Single-residue changes in a minibinder against a bacterial peptidase M15A domain

Target, a bacterial peptidase M15A C-terminal domain-containing protein: MLQVKIENFSKTEIACKCCGKINVSDKGLICLQAFRYYLNNKFKKNIRLNIESACRCIKHNKEEGGEKLSRHECETKKSDAFDLTSSDIDYRTIYQEAVACKLFSTVIRYDKKHFVHVDTRPRGNYGIEAWGWNK

Starting binder, 84 residues: NKAKILFLLIKMIIMDLFESGGNPKELKEALNVLMSILRSMKLSPEEKKKFENMLNEMKEMVKSSDDPEELKKRFMRMFKDREQ

Modelled complex:
């Protein structure tokens, strides 16, 4: 549908780390960009988000231990998932705000790796699904 | 370009919440988040006022409606009218 210009995120950050493929949904990108605006307003300063992982080709997805239906997988469908950290706010704060902002339908906190997964998969009956993993 | 992106964001988030049942509390919370996003965007004063009026109108519609299906139809009509 739309070619959306992404502020504050490079193609390198979004591309599959294995092969460089970029195949992301417009919805995912718009929500990620909006999350930056939300954080900047909340904290009254520029909050940097780092994309640790976004697109994964089938091979890379398997290497990362991802499921066949992973929202990161971008070879057979458009990816809408992003693994986020920040040099400005703690990953637990990213989690809290990603849940509060209502932009994402799934938010997963990785308590050993210290990042947050977000995606925009179709919402279930409860709206947002959010949890922590000891990974 | 930013104004179009914000309009699409508003539409997508609100319509997604109706797919989850259209809970009035969640709709109001989402509209508050969208207002905060608007305030952090670099838009002209005219564009900001236009979106502020739109979001405030949407909040009033949520407050005054008991019927999620009728509310959804009102929002869809509003989005269609403003897409011109």
């Amino acid at each position: 549908m739309l070619q959306v210009k992404i502020e504050n995120f490079s193609k390198t950050e979004i591309a599959c780390k294995c092969c460089g493929k970029i195949n992301v949904s417009d919805k995912g990108l718009i929500c990620l960009q909006a999350f930056r605006y939300y954080l900047n307003n909340k904290f009254k300063k520029n909050i940097r988000l780092n994309i640790e992982s976004a697109c994964r080709c089938i091979k890379h997805n398997k290497e990362e231990g991802g499921e066949k239906l992973s929202r990161h997988e971008c070879e057979t469908k458009k990816s809408d998932a992003f693994d986020l950290t920040s040099s400005d706010i703690d990953y637990r704060t990213i989690y809290q705000e990603a849940v509060a902002c209502k932009l994402f339908s799934t938010v997963i906190r990785y308590d050993k790796k210290h990042f947050v997964h977000v995606d925009t998969r179709p919402r279930g009956n409860y709206g947002i699904e959010a949890w922590g993993w000891n990974k | 370009n930013k104004a179009k992106i914000l309009f699409l964001l508003i539409k997508m988030i609100i319509m997604d919440l109706f797919e989850s049942g259209g809970n009035p509390k969640e709709l109001k919370e989402a509209l508050n988040v969208l207002m905060s996003i608007l305030r952090s965007m670099k838009l002209s004063p005219e564009e900001k006022k236009k979106f502020e009026n739109m979001l405030n109108e949407m909040k009033e519609m949520v407050k005054s409606s008991d019927d999620p299906e009728e509310l959804k139809k009102r929002f869809m009509r509003m989005f269609k009218d403003r897409e011109q």

The site on the target comprised the helical residues K27, I30, C31, A34, Y37, Y38, N40, N41, A100 and C101, together with the loop residues L2, E7, K102, L103, R123, G124 and G127. The binder faced it mainly with its first two helices. All structures and outcomes here were computed by structure prediction, and none was measured in an assay. Each step made one change to the running best, which was initially the starting binder.

Step 1. Modeling suggested that, upon changing M to K at position 41, the binder lost much of its affinity for the target. Binder M41, in the loop after helix 2, had rested against target Y37, whereas the lysine variant could not be placed with confidence. A charged amine was probably a poor substitute for a nonpolar side chain beside this aromatic ring. M41 was retained.

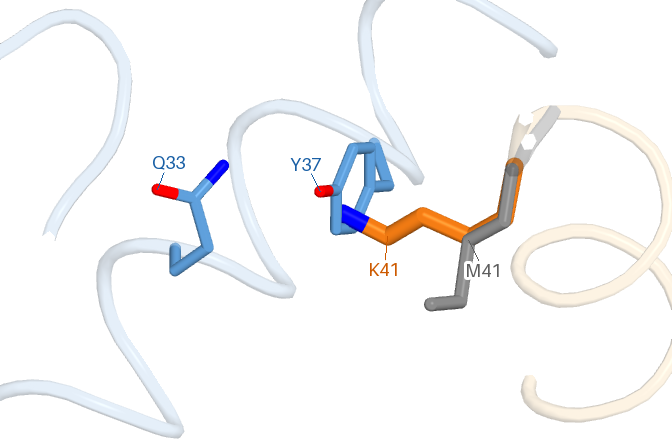
M to K at binder position 41, laid onto the earlier design's pose, with the old side chain in gray, the new one in orange and target Q33 and Y37 in blue. Only one of the repeated predictions is pictured each time, with dashes for its possible hydrogen bonds; the text counts only contacts that most of the models share.

Step 2. Swapping N for D at position 1 was predicted to leave an about equally good binder. Neither residue made a lasting contact with the target from the binder's N-terminus, so the added negative charge apparently had little to attract or repel. The running best was unchanged.

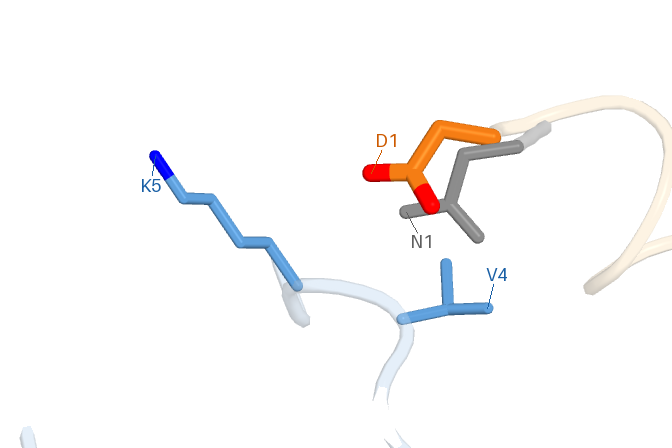
N to D at binder position 1, shown with target V4 and K5.

Step 3. With E to Q at position 26, predicted binding was down relative to the running best. Binder E26, in helix 2, had no consistent partner on the target, yet the glutamine variant gave no reliable binding pose. The contacts did not explain this result, although the lost negative charge may have mattered near a site bearing several basic residues. E26 was kept.

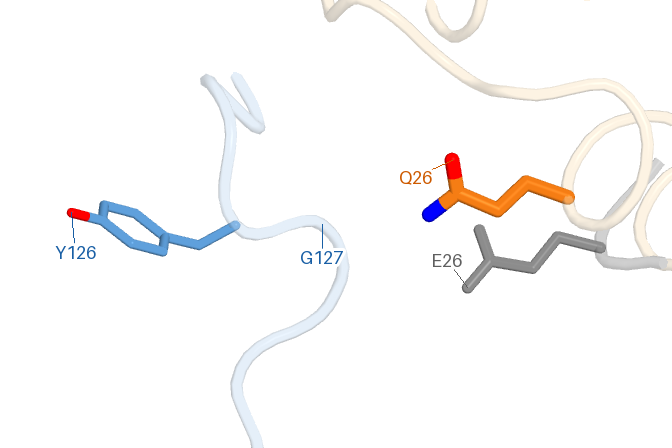
E to Q at binder position 26, shown with target Y126 and G127.

Step 4. Modeling indicated that changing S to H at position 40 cost the binder a large part of its affinity. Binder S40, at the end of helix 2, had hydrogen-bonded to the backbone of target Y37 and lain against target N41. With histidine, the arrangement of the complex became uncertain. The imidazole ring was probably too bulky for a place where a short hydroxyl reached the target's main chain. The change was discarded.

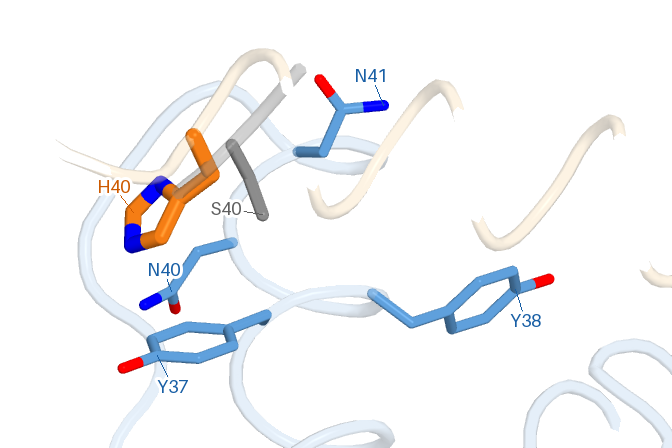
S to H at binder position 40, shown with target Y37, Y38, N40 and N41.

Step 5. Exchanging K for R at position 2 was expected to leave binding strength about the same. Binder K2, at the start of helix 1, had only grazed target E7 and Y37, while the arginine formed a salt bridge with E7. Both side chains are long and positive, and the new ion pair evidently offered no net advantage. K2 stayed in the running best.

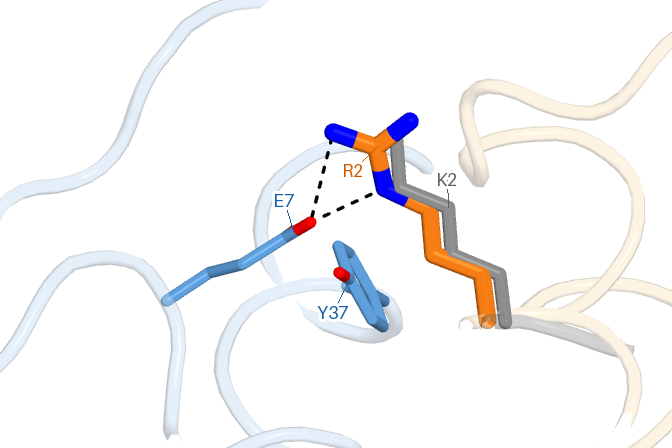
K to R at binder position 2, shown with target E7 and Y37.

Step 6. For A to R at position 30, computed binding fell below that of the running best. Binder A30, in helix 2, had been in slight contact with target K102, and the arginine variant had no well-defined placement on the target. A long, positive side chain next to that lysine plausibly brought both crowding and charge repulsion. Alanine was retained.

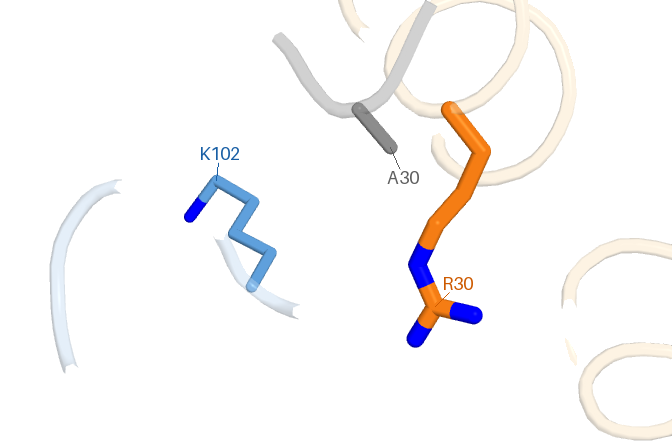
A to R at binder position 30, shown with target K102.

Step 7. Modeling suggested that the binder lost affinity upon changing V to L at position 33. Binder V33, in helix 2, had sat against target Y38 and C101, but the leucine variant was not docked with confidence. Because both residues are nonpolar, the likely difficulty was the greater reach of leucine in a confined space. The change was not carried forward.

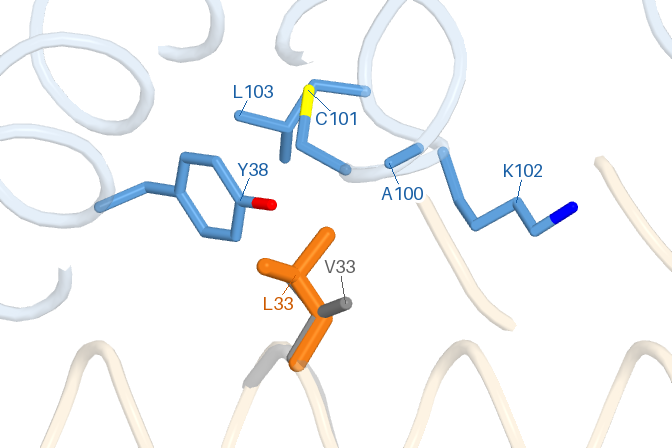
V to L at binder position 33, laid onto the earlier design's pose, with target Y38, A100, C101, K102 and L103.

Step 8. Replacing S with A at position 20 was predicted to give a binder of similar strength. Binder S20, at the end of helix 1, had hydrogen-bonded to the backbone of target G124. Alanine could not make that bond and merely brushed target N125, which suggested that the hydroxyl contributed little. The starting binder remained the running best.

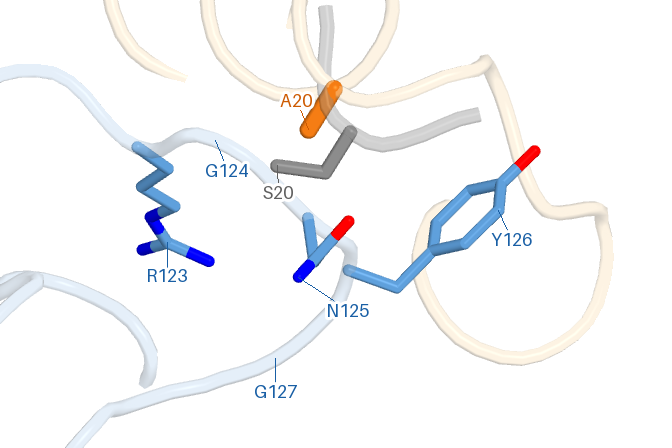
S to A at binder position 20, shown with target R123, G124, N125, Y126 and G127.

Step 9. With V to T at position 33, predicted binding rose far above that of the running best. Threonine preserved the valine's packing against target Y38 and C101 and added a hydrogen bond to the backbone of C101. Elsewhere, binder S40 lost its contact with target N41. Threonine has nearly the shape of valine, with a hydroxyl in place of a methyl, so it probably satisfied a backbone polar group without demanding more room. This variant became the running best.

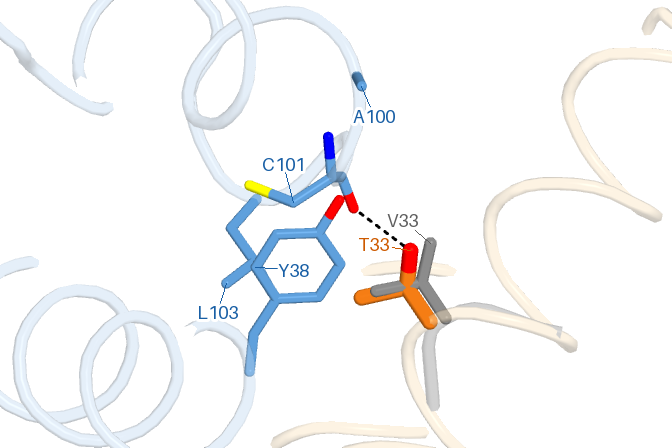
V to T at binder position 33, shown with target Y38, A100, C101 and L103.

Step 10. Modeling indicated that the binder retained its affinity upon changing R to N at position 39. Both residues made only marginal contact with target N41 from binder helix 2. Neither length nor positive charge therefore seemed important at this peripheral position. R39 was left in place.

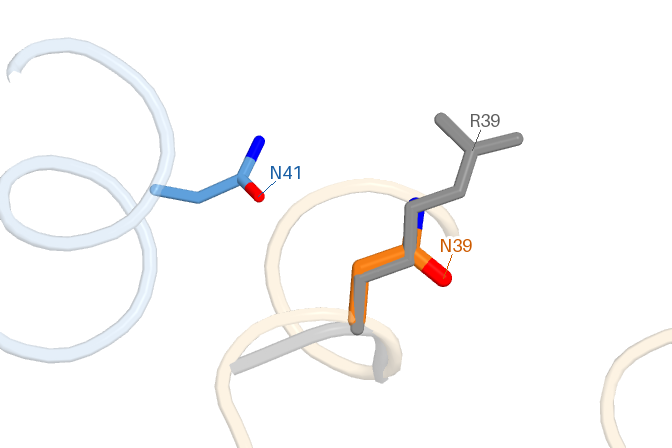
R to N at binder position 39, shown with target N41.

Step 11. Swapping I for L at position 37 was predicted to leave a much weaker binder. Binder I37, in helix 2, had nestled among target A34, Y37, Y38 and L103, and no dependable pose emerged with leucine. The two residues are isomers that branch at different carbons, so this hydrophobic patch appeared to select for shape as well as nonpolar character. I37 was kept.

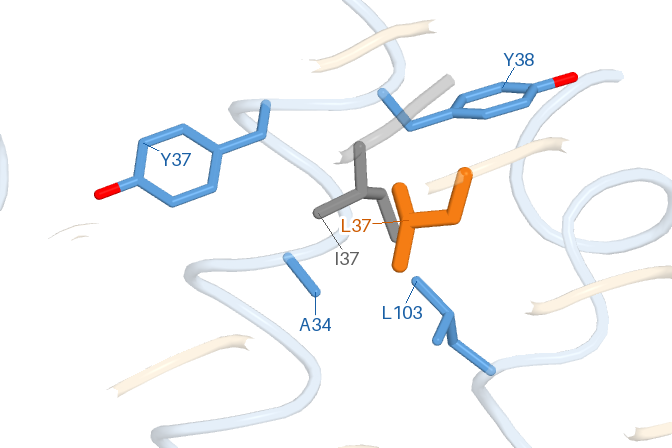
I to L at binder position 37, shown with target A34, Y37, Y38 and L103.

Step 12. For K to I at position 2, computed binding was sharply down against the running best. In that design, binder K2 formed a salt bridge with target E7, whereas isoleucine made no persistent contact with the target. Together with the tolerance of arginine in step 5, this suggested a preference for a long, positively charged side chain able to reach the glutamate. The change was rejected.

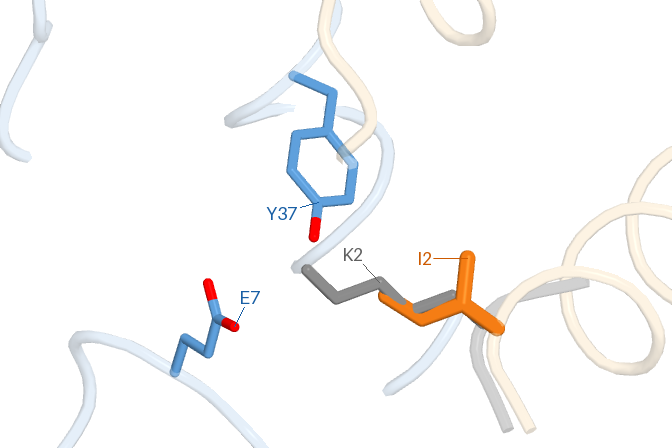
K to I at binder position 2, shown with target E7 and Y37.

Step 13. Modeling suggested a large loss of affinity upon changing D to K at position 16. Binder D16, in helix 1, had formed a salt bridge with target K27, and the lysine variant could not be reliably positioned. Reversing the charge presumably turned an attraction into a repulsion, in a region that also held target R123. D16 was retained.

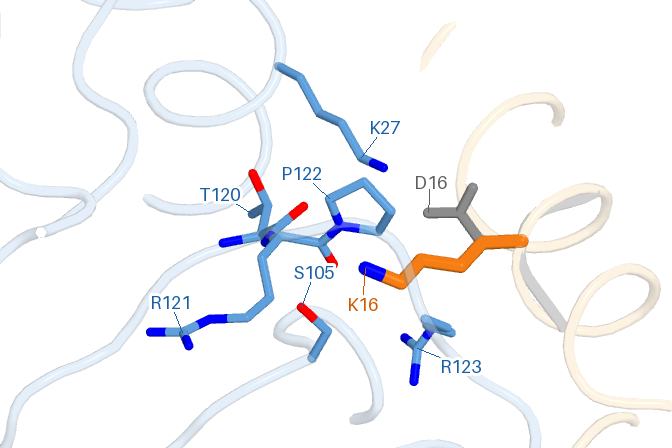
D to K at binder position 16, laid onto the earlier design's pose, with target K27, S105, T120, R121, P122 and R123.

Step 14. Exchanging S for N at position 20 was expected to make the binder far weaker. The serine's hydrogen bond to the backbone of target G124 disappeared, and the asparagine lay against target R123 and Y126 instead. Alanine had given up the same bond without penalty in step 8, so the larger amide more likely fitted poorly against this target loop. S20 stayed.

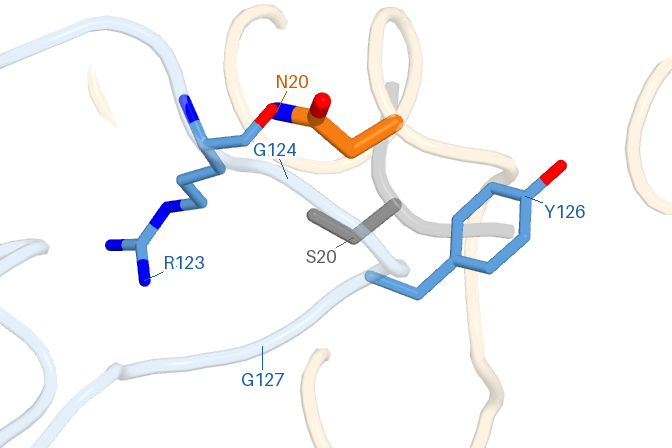
S to N at binder position 20, shown with target R123, G124, Y126 and G127.

Step 15. With L to M at position 17, predicted binding was level with the running best. Both nonpolar side chains only skimmed target R123 from binder helix 1, consistent with a minor role at the interface. A salt bridge appeared elsewhere, between binder E26 and target K102, but brought no overall gain. The change was not adopted.

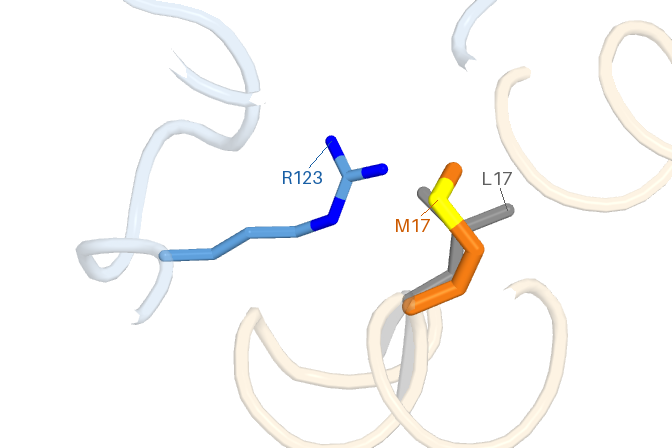
L to M at binder position 17, shown with target R123.

Step 16. Modeling indicated that changing M to K at position 12 greatly reduced the binder's affinity. Binder M12, in helix 1, had packed against target K27 and I30, and the lysine variant gave no convincing complex. The change probably spoiled the nonpolar contact with I30 while setting a like charge beside K27. M12 was kept.

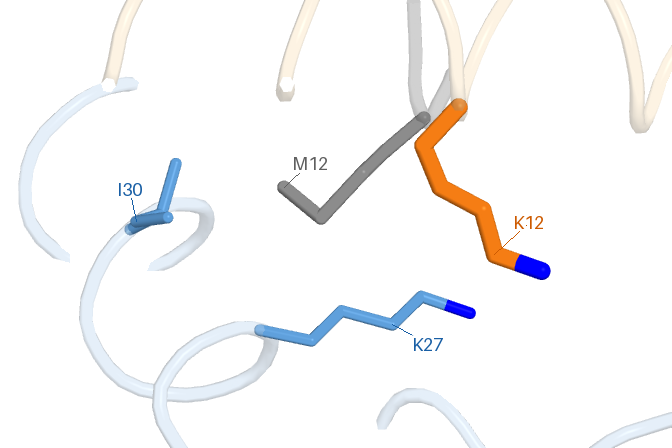
M to K at binder position 12, shown with target K27 and I30.

Step 17. Replacing S with A at position 36 was predicted to yield a stronger binder. Binder S36, in helix 2, had made only glancing contact with target Y38 and N41, whereas alanine settled against N41. Binder S20 lost its hydrogen bond to the backbone of target G124 at the same time. Alanine may have helped by favoring the helix and by removing a hydroxyl that had no clear partner on the target. This variant became the running best.

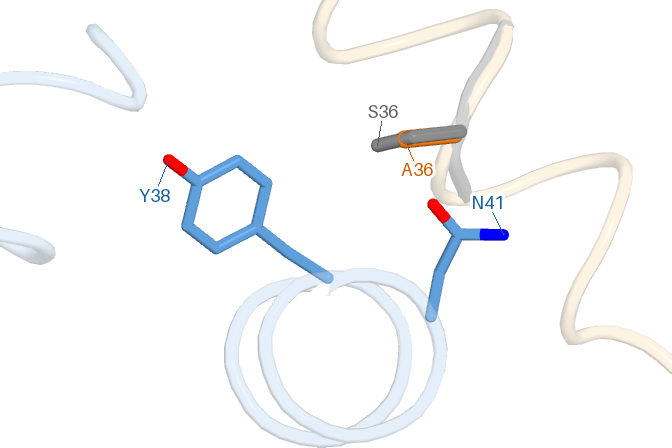
S to A at binder position 36, shown with target Y38 and N41.

Step 18. For T to S at position 33, computed binding was up relative to the running best. Serine kept the hydrogen bond to the backbone of target C101 and the packing against target Y38 and C101, but gave up the threonine's contact with target L103. The contacts alone did not account for the gain. Given the results with leucine, valine and threonine, the position seemed to suit a hydroxyl carried on as little bulk as possible. The change was carried forward.

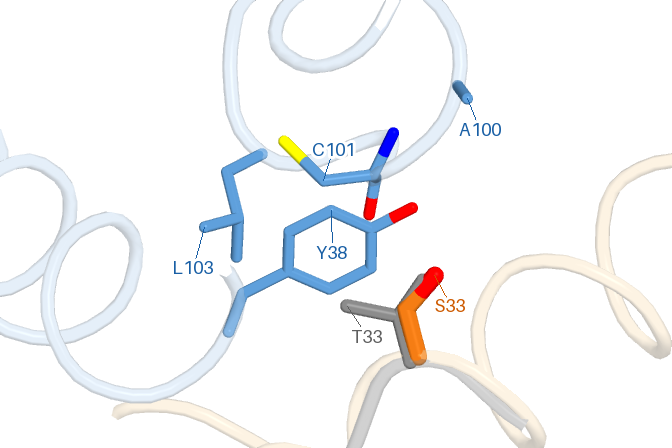
T to S at binder position 33, shown with target Y38, A100, C101 and L103.

The best design overall differed from the start by V to S at position 33 and S to A at position 36. It was predicted to bind far better than the starting binder, and its interface was modeled with confidence.

Final binder: NKAKILFLLIKMIIMDLFESGGNPKELKEALNSLMAILRSMKLSPEEKKKFENMLNEMKEMVKSSDDPEELKKRFMRMFKDREQ

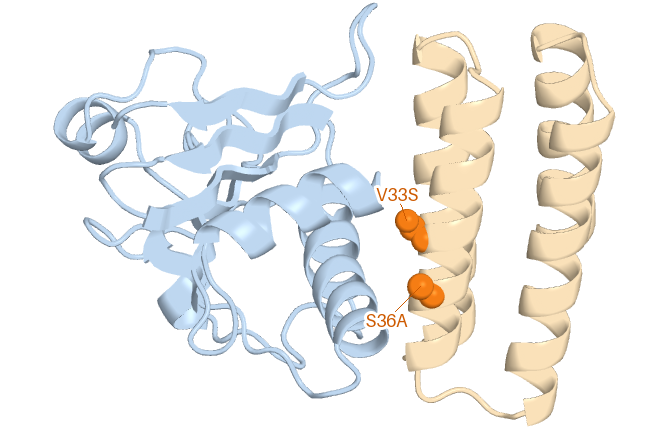
The whole final complex, with the target in pale blue, the binder in pale orange and the side chains that differ from the start as orange spheres.

Against this target, the predictions favored a nonpolar core supplied by both binder helices. Binder I37 filled the patch formed by target A34, Y37, Y38 and L103, binder M12 covered target K27 and I30, and binder M41 rested on target Y37. Binder I5, L9 and I13 extended this surface over target I30, A34 and L103, although they were never varied. Leucine at binder position 37 and lysine at 12 or 41 were strongly disfavored.

Around that core, the predictions favored small side chains. The binder did best with a hydroxyl at positions 33 and 40, bonded to the backbones of target C101 and Y37 respectively, alanine at 30 and 36, and serine or alanine at 20. Every larger replacement tried at binder positions 20, 30, 33 and 40 lowered predicted binding.

Finally, the predictions favored complementary charges: lysine or arginine at binder position 2 for target E7, an acid at binder position 16 for target K27, and glutamate at binder position 26, which joined the untested binder E29 in pairing with target K102 in the final model. Binder positions 1, 17 and 39 tolerated the changes tried. What the models most consistently advised against was added bulk at close contacts and positive charge facing target K27 or K102.